User: How does a small protein grip a site that mixes greasy methionines and aromatic rings with flexible, positively charged side chains? The target is a bacterial TfoX N-terminal domain-containing protein, and the binder has 64 residues.

Target: MKKWKPAPREAVAAFEAAISGLAGAEPRKMFGYSCVFAKGNMFAGLHEAGMVLRLPDEERAEFLGLKGSGQFEPMPGRVMREYVVVPKVLLNAPEKLRAWVEKSLAYVSSLPTKPKKGPSGSKRSKSAKK

Starting binder: GEEEEGEYRFEYKLLDDNGKPIIVFIFETDTDDLEDVKDQIVEAFYDAYGIDVTRSQLEIVKEV

In silico complex, binder last:
């Protein structure tokens, strides 16, 4: 039985520094992990694996060339294709990390508005409660 | 804004298609209405990970 743990302290510190003053970033907290969205799409966040970024194909391929990087797999057998885990060398390089976060924001800002969850979710909201 | 919704904490299991636990997690929320909590969890998995979980895949363990 795998239980999700808090994000590593150094990843938390690097994430907070990297999003500080970043125009267009909308902070949220989910499952106890801080993250940032732009127009309904997440582009960076924290997890027990560390700090993660969402990147398009070309930037993702470049990022994965960094030693210690990897694909984000929040649960066994579920790889998030567009997300990468930030390696320790980048957690210790705030200017380079900020530049990658800006690429993630630009990517997500270019995407269409995030689709709503399927039809079964929209009618089962709290509106009919009581 | 920063969320102030940690008033309630629940431990949940996410189950696979066979009803076996995949992960256990803590979910913080401003409500103790368990149907609303499940809806929030379903939305959070979609928003964070693009995963369509169903309410039947969520099993409460305890309030923490």

Reply: It has to cover nonpolar surface while leaving charged groups access to water or a partner. Every structure and binding effect here is computed, not measured. Each candidate is compared with the parent sequence, the best binder so far.

User: The first candidate combines p.Gly1Tyr, p.Val24Trp, p.Phe45Leu and p.Asp52Gln. Gly1 grazes target Pro27, and Val24 lies against target Met1 and Lys3. Phe45 contacts target Trp4, Phe31 and Met75, while Asp52 pairs with target Lys117. What is the net effect on binding?

Reply: A large predicted loss. No reliable pose emerges, so the cause is uncertain, though removing both an interface ring and a salt bridge could be costly.

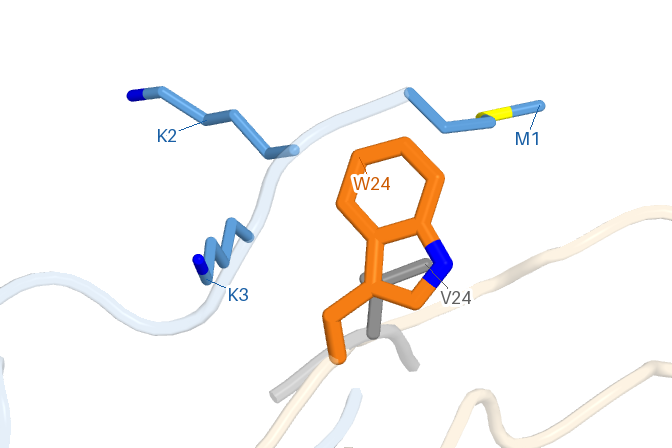
Position 24 in p.Val24Trp near target Met1, Lys2 and Lys3, with the old side chain gray, the new orange and target residues blue. Dashes in these pictures mark polar contacts in a single prediction; the text counts only contacts that most of the models share.

User: I can only afford improvements. Does p.Val24Gln with p.Ile41Val, p.Asp52Val and p.Val53Gln qualify? Val24 also makes backbone hydrogen bonds to target Lys2 and Trp4; Ile41 and Val53 merely brush target Phe31 and Lys117, respectively.

Reply: It doesn't; predicted binding goes down. Gln24 keeps those contacts and Val41 changes little, but positions 52 and 53 disengage. Binder Val42 and Tyr46 also lose contacts nearby, so the missing salt bridge may loosen the hold on the target's Lys117 loop.

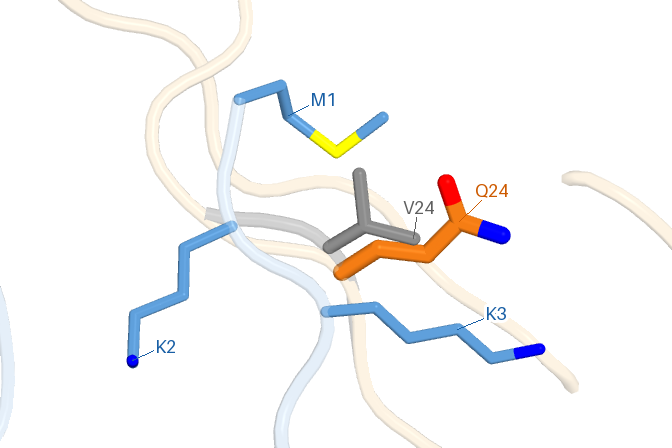
p.Val24Gln beside target Met1, Lys2 and Lys3.

User: Do p.Glu3Leu, p.Val24Ala, p.Glu28Leu and p.Ala44Glu improve recognition? Glu3 has no steady partner, Glu28 grazes target Lys29, and Ala44 rests on target Met30 and Phe31.

Reply: No, predicted recognition worsens greatly, with no trustworthy pose. Glu44 may force a charge against nonpolar surface, but nothing isolates it.

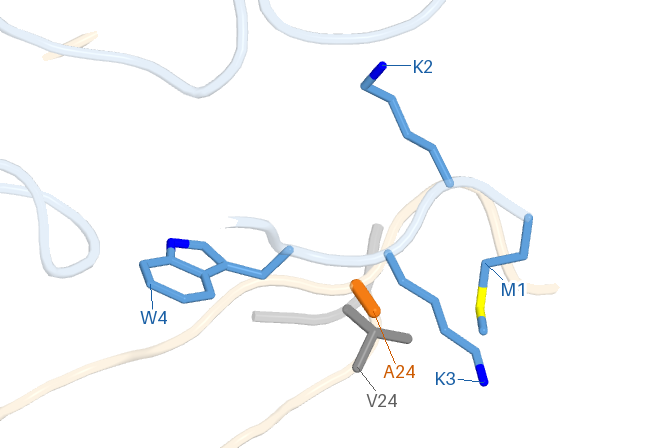
p.Val24Ala beside target Met1, Lys2, Lys3 and Trp4.

User: Does a candidate with p.Asp47Glu, p.Ala48Ile, p.Tyr49Phe and p.Val53Gln lose affinity? Asp47 pairs with target Arg28, touches Phe37 and hydrogen-bonds through its backbone to Lys114. Ala48 touches target Met30; Tyr49 sits among target Trp4, Phe31, Phe72, Pro74 and Met80.

Reply: Yes, much predicted affinity is lost. Phe49 keeps its neighbors and Ile48 adds target Phe37 and Met42, but Glu47 retains only its salt bridge and Gln53 disengages. Binder Tyr46 loses its hydrogen bonds, suggesting that the bulkier residues seat the helix less well.

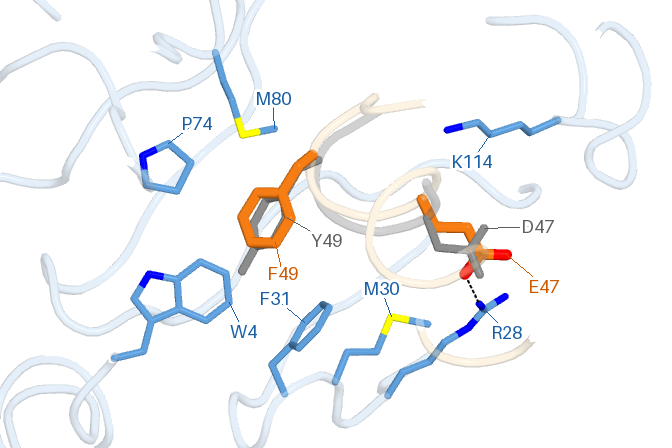
p.Tyr49Phe and p.Asp47Glu among target Trp4, Arg28, Met30, Phe31, Pro74, Met80 and Lys114.

User: Good or bad for binding: p.Leu14Ile, p.Ile23Thr, p.Phe25Leu and p.Asp47Lys? Leu14 touches target Met75, Ile23 touches target Trp4 and Met75, and Phe25 touches target Trp4 and Phe31.

Reply: Very bad, by prediction, and the pose is unresolved. Lys47 plausibly repels target Arg28, aspartate's former partner, though the other substitutions may contribute.

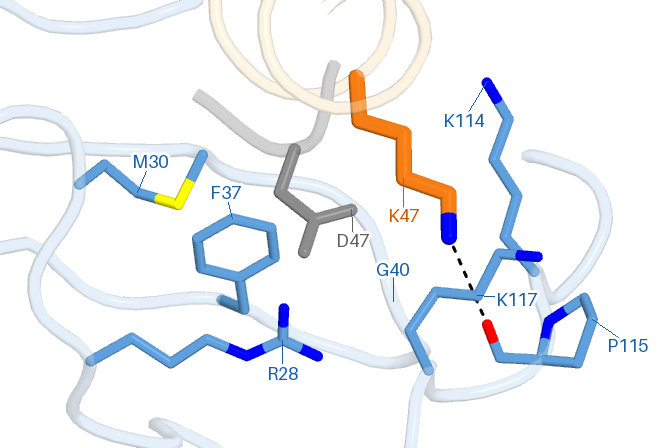
p.Asp47Lys near target Arg28, Met30, Phe37 and Lys114.

User: What is the net effect of p.Ala48Met with p.Tyr49Phe, where Ala48 touches only target Met30 and Tyr49 occupies the aromatic cluster?

Reply: A net gain in predicted binding, making this the parent sequence. Met48 reaches target Met30, Phe31, Tyr33, Cys35 and Met42, while Phe49 adds target His47. Flexible methionine probably fills space that alanine leaves empty, although the pair's effects cannot be separated.

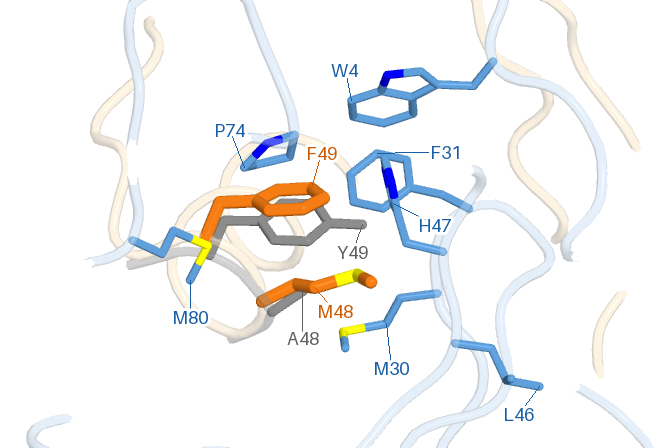
p.Tyr49Phe and p.Ala48Met among target Trp4, Met30, Phe31, His47, Pro74 and Met80.

User: Does p.Phe25Tyr with p.Phe45Val merit my budget? Both original rings contact target Trp4 and Phe31.

Reply: It doesn't; predicted binding falls steeply, without a dependable pose. A buried hydroxyl or the gap left by valine could disturb the ring packing.

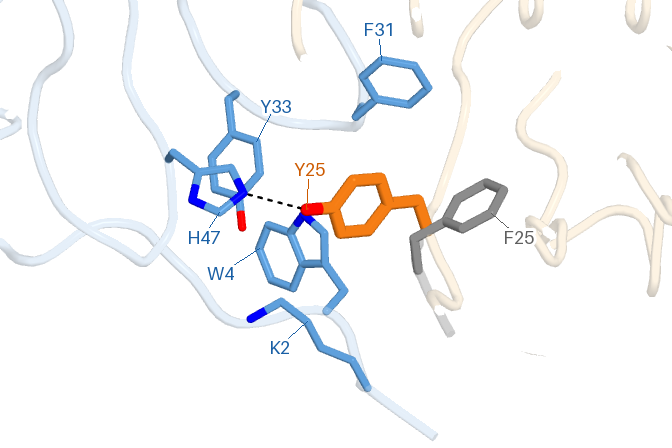
p.Phe25Tyr near target Trp4, Phe31, Tyr33 and His47.

User: Do p.Ile23Asp and p.Ile51Asp improve recognition? Both isoleucines touch target Met75; Ile23 also meets target Trp4, and Ile51 target Arg78.

Reply: No, computed recognition is far worse, and placement is uncertain. Stripping water from carboxylates beside methionine is probably too costly, even with arginine nearby.

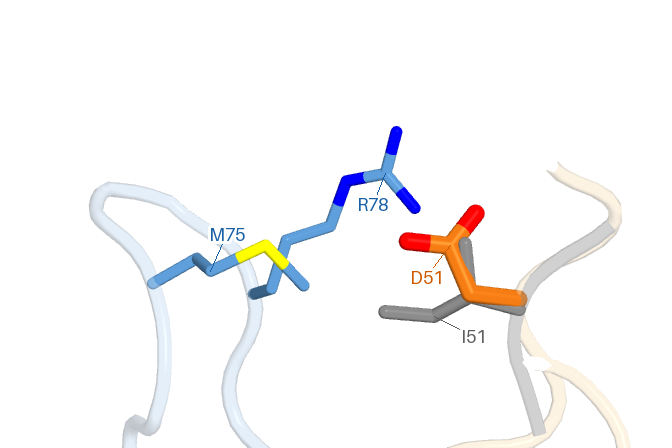
p.Ile51Asp, laid onto the parent's pose, near target Met75 and Arg78.

User: Does p.Glu11Asp with p.Ile23Thr lose affinity? Glu11 forms a salt bridge with target Lys3, and Ile23 spans target Trp4 and Met75.

Reply: Yes, the predicted loss is large. Asp11 keeps the bridge; Thr23 hydrogen-bonds to target Lys2 and Trp4 but leaves Met75. The polar bonds apparently cannot repay the lost nonpolar contact.

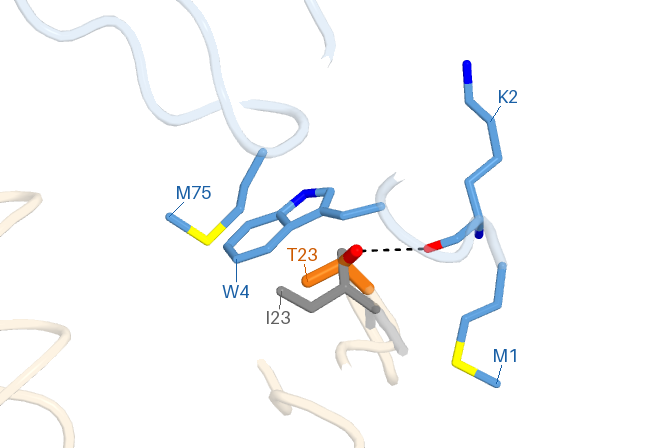
p.Ile23Thr among target Met1, Lys2, Trp4 and Met75.

User: Good or bad: p.Val24Glu with p.Phe45Val? Val24 pairs with the target's N-terminal backbone, and Phe45 touches target Trp4, Phe31 and Met75.

Reply: Predicted to be very bad. The pose shifts, Glu24 loses its backbone bond to target Trp4, and Val45 reaches only target Phe31. Valine seems too short to span this patch, though Glu24 may share the blame.

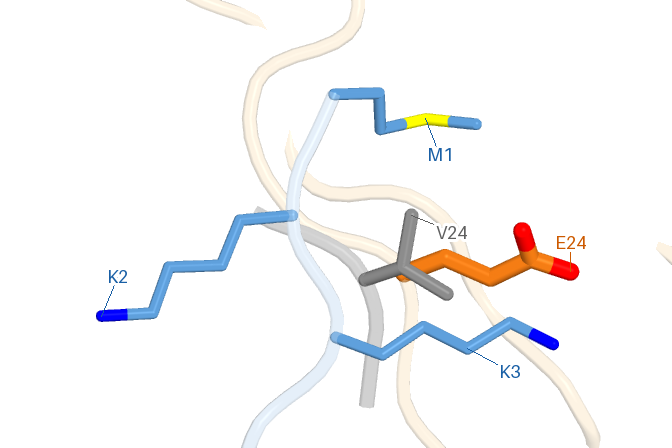
p.Val24Glu beside target Met1, Lys2 and Lys3.

User: What is the net effect of p.Ile23Met with p.Asp52Glu, replacing the residues that meet target Trp4 and Met75, and target Lys117, respectively?

Reply: A large computed loss. Met23 adds target Lys2, but Glu52 has no steady partner. Binder Val24 loses its backbone bond to target Trp4, and binder Glu11 its salt bridge, suggesting strained strand pairing.

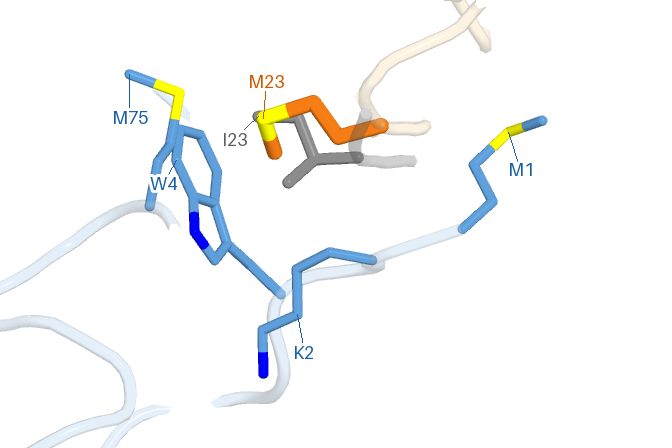
p.Ile23Met among target Met1, Lys2, Trp4 and Met75.

User: Are p.Pro21Ala, p.Ile26Ala, p.Phe45Arg and p.Asp52Phe worth my budget? Pro21 touches target Met1 and Ile26 target Lys3; Phe45 and Asp52 hold the aromatic patch and target Lys117.

Reply: No; predicted binding drops sharply, with no credible pose. Arg45 would put charge into a greasy patch while Phe52 removes a salt bridge, and either could matter.

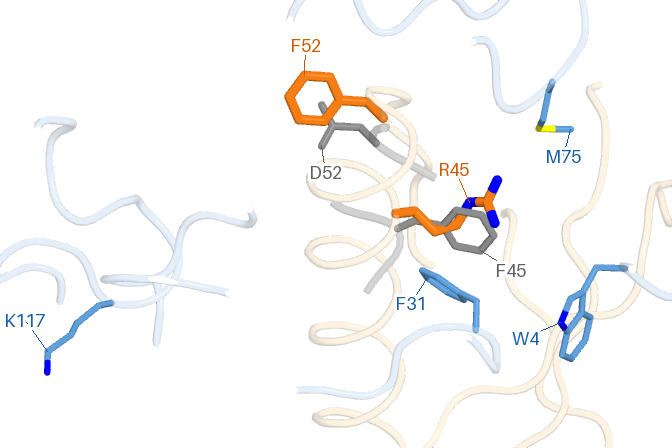
p.Phe45Arg and p.Asp52Phe near target Trp4, Phe31, Met75 and Lys117.

User: Do p.Ile22Glu, p.Ile23Lys, p.Ile26Met and p.Phe45Leu improve recognition? Ile22 grazes target Lys2, Ile26 meets target Lys3, and Ile23 and Phe45 share target Trp4 and Met75.

Reply: No, modelled recognition deteriorates badly, and the arrangement is unclear. Charging the strand while shrinking Phe45 may spoil the packing around target Trp4.

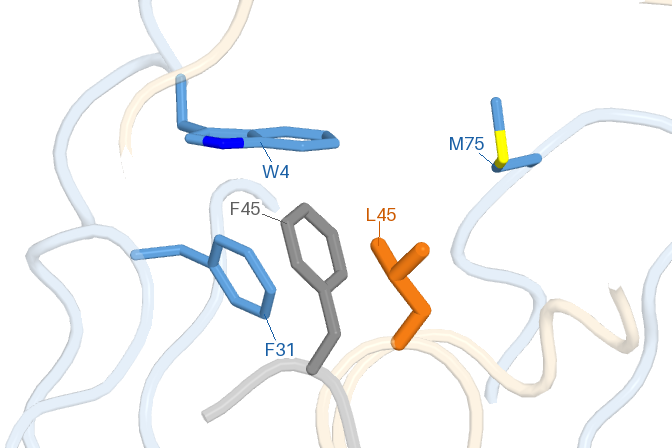
p.Phe45Leu near target Trp4, Phe31 and Met75.

User: Does combining p.Glu4Phe, p.Val24Met, p.Gly50Asp and p.Ile51Leu lose affinity? Glu4 and Gly50 lack steady partners. Val24 touches target Met1 and Lys3, and Ile51 target Met75 and Arg78.

Reply: No, it gains predicted affinity and becomes the parent sequence. Asp50 forms a salt bridge with target Lys114 and a backbone hydrogen bond to target Arg78. Met24 and Leu51 keep their predecessors' contacts, and Phe4 stays unengaged. Asp50 offers the likeliest explanation, but it is not tested alone.

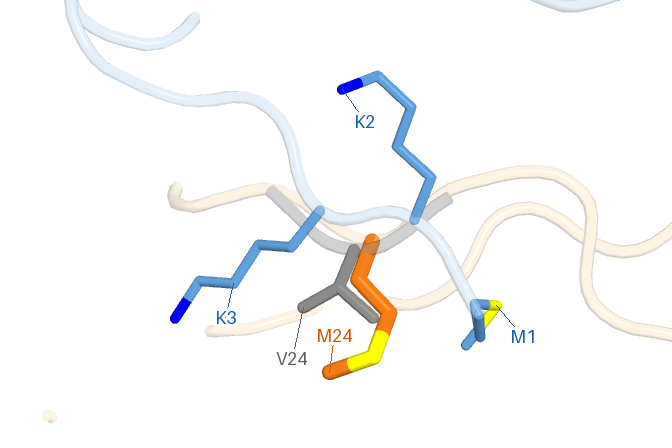
p.Val24Met beside target Met1, Lys2 and Lys3.

User: Good or bad: p.Ile23Val with p.Phe45Met? Ile23 now touches target Lys2 and Trp4, and Phe45 still meets target Trp4, Phe31 and Met75.

Reply: Neither; predicted binding is about level, so the parent sequence stays. Val23 keeps target Trp4, and Met45 keeps target Trp4 and Phe31. Binder Leu14 and Ile22 pick up target Met75, perhaps offsetting lost contacts, including backbone bonds to target Arg78.

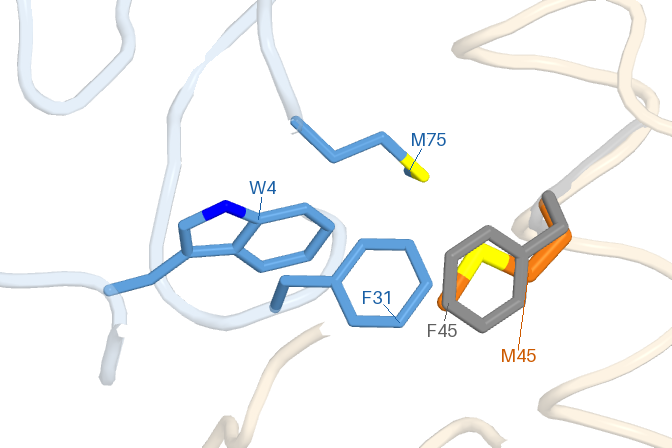
p.Phe45Met near target Trp4, Phe31 and Met75.

User: What is the net effect of p.Phe25Leu with p.Asp52Glu? Phe25 lies against target Trp4 and Phe31, and Asp52 pairs with target Lys117.

Reply: A large predicted loss, although both replacements keep those partners. Binder Glu11 and Ile26 lose target Lys3, and binder Ala44 loses target Met30. The fit may shift subtly, but the contacts don't fully explain the drop.

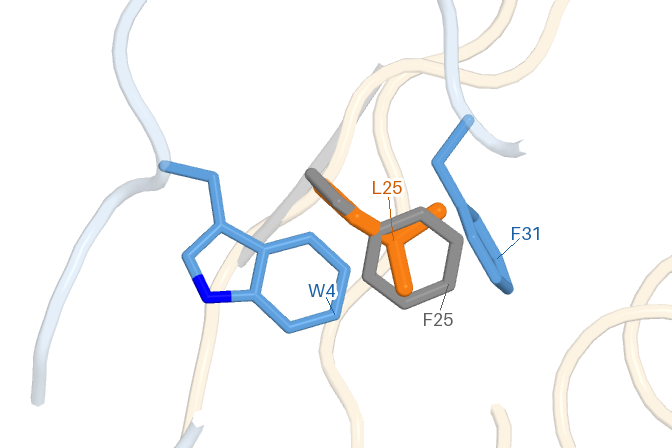
p.Phe25Leu beside target Trp4 and Phe31.

User: Which design is best overall, and what does this target want?

Reply: The best carries p.Glu4Phe, p.Val24Met, p.Ala48Met, p.Tyr49Phe, p.Gly50Asp and p.Ile51Leu. It is predicted to bind far better than the start, with a confidently modelled interface.

Final binder: GEEFEGEYRFEYKLLDDNGKPIIMFIFETDTDDLEDVKDQIVEAFYDMFDLDVTRSQLEIVKEV

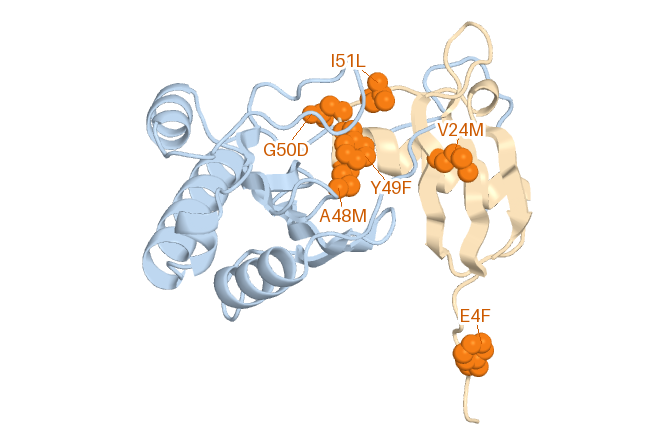
The final complex, with the target pale blue, the binder pale orange and side chains differing from the start as orange spheres.

The predictions favor a nonpolar center with an acidic rim. On the binder, that means phenylalanines at 25, 45 and 49 around target Trp4 and Phe31, with methionine apparently tolerable at 45. They favor methionine at 48, isoleucine or valine at 23, leucine or isoleucine at 51, and valine or methionine at 24 with its backbone pairing intact. At the rim, Glu11, Asp47, Asp50 and Asp52 meet target Lys3, Arg28, Lys114 and Lys117, respectively.

They disfavor polar or charged residues at 23, charge at 44 or 45, shrinking Phe25, leucine or valine at 45, and replacing Asp47 or Asp52, even with glutamate. Because substitutions always come in groups, each preference remains an inference.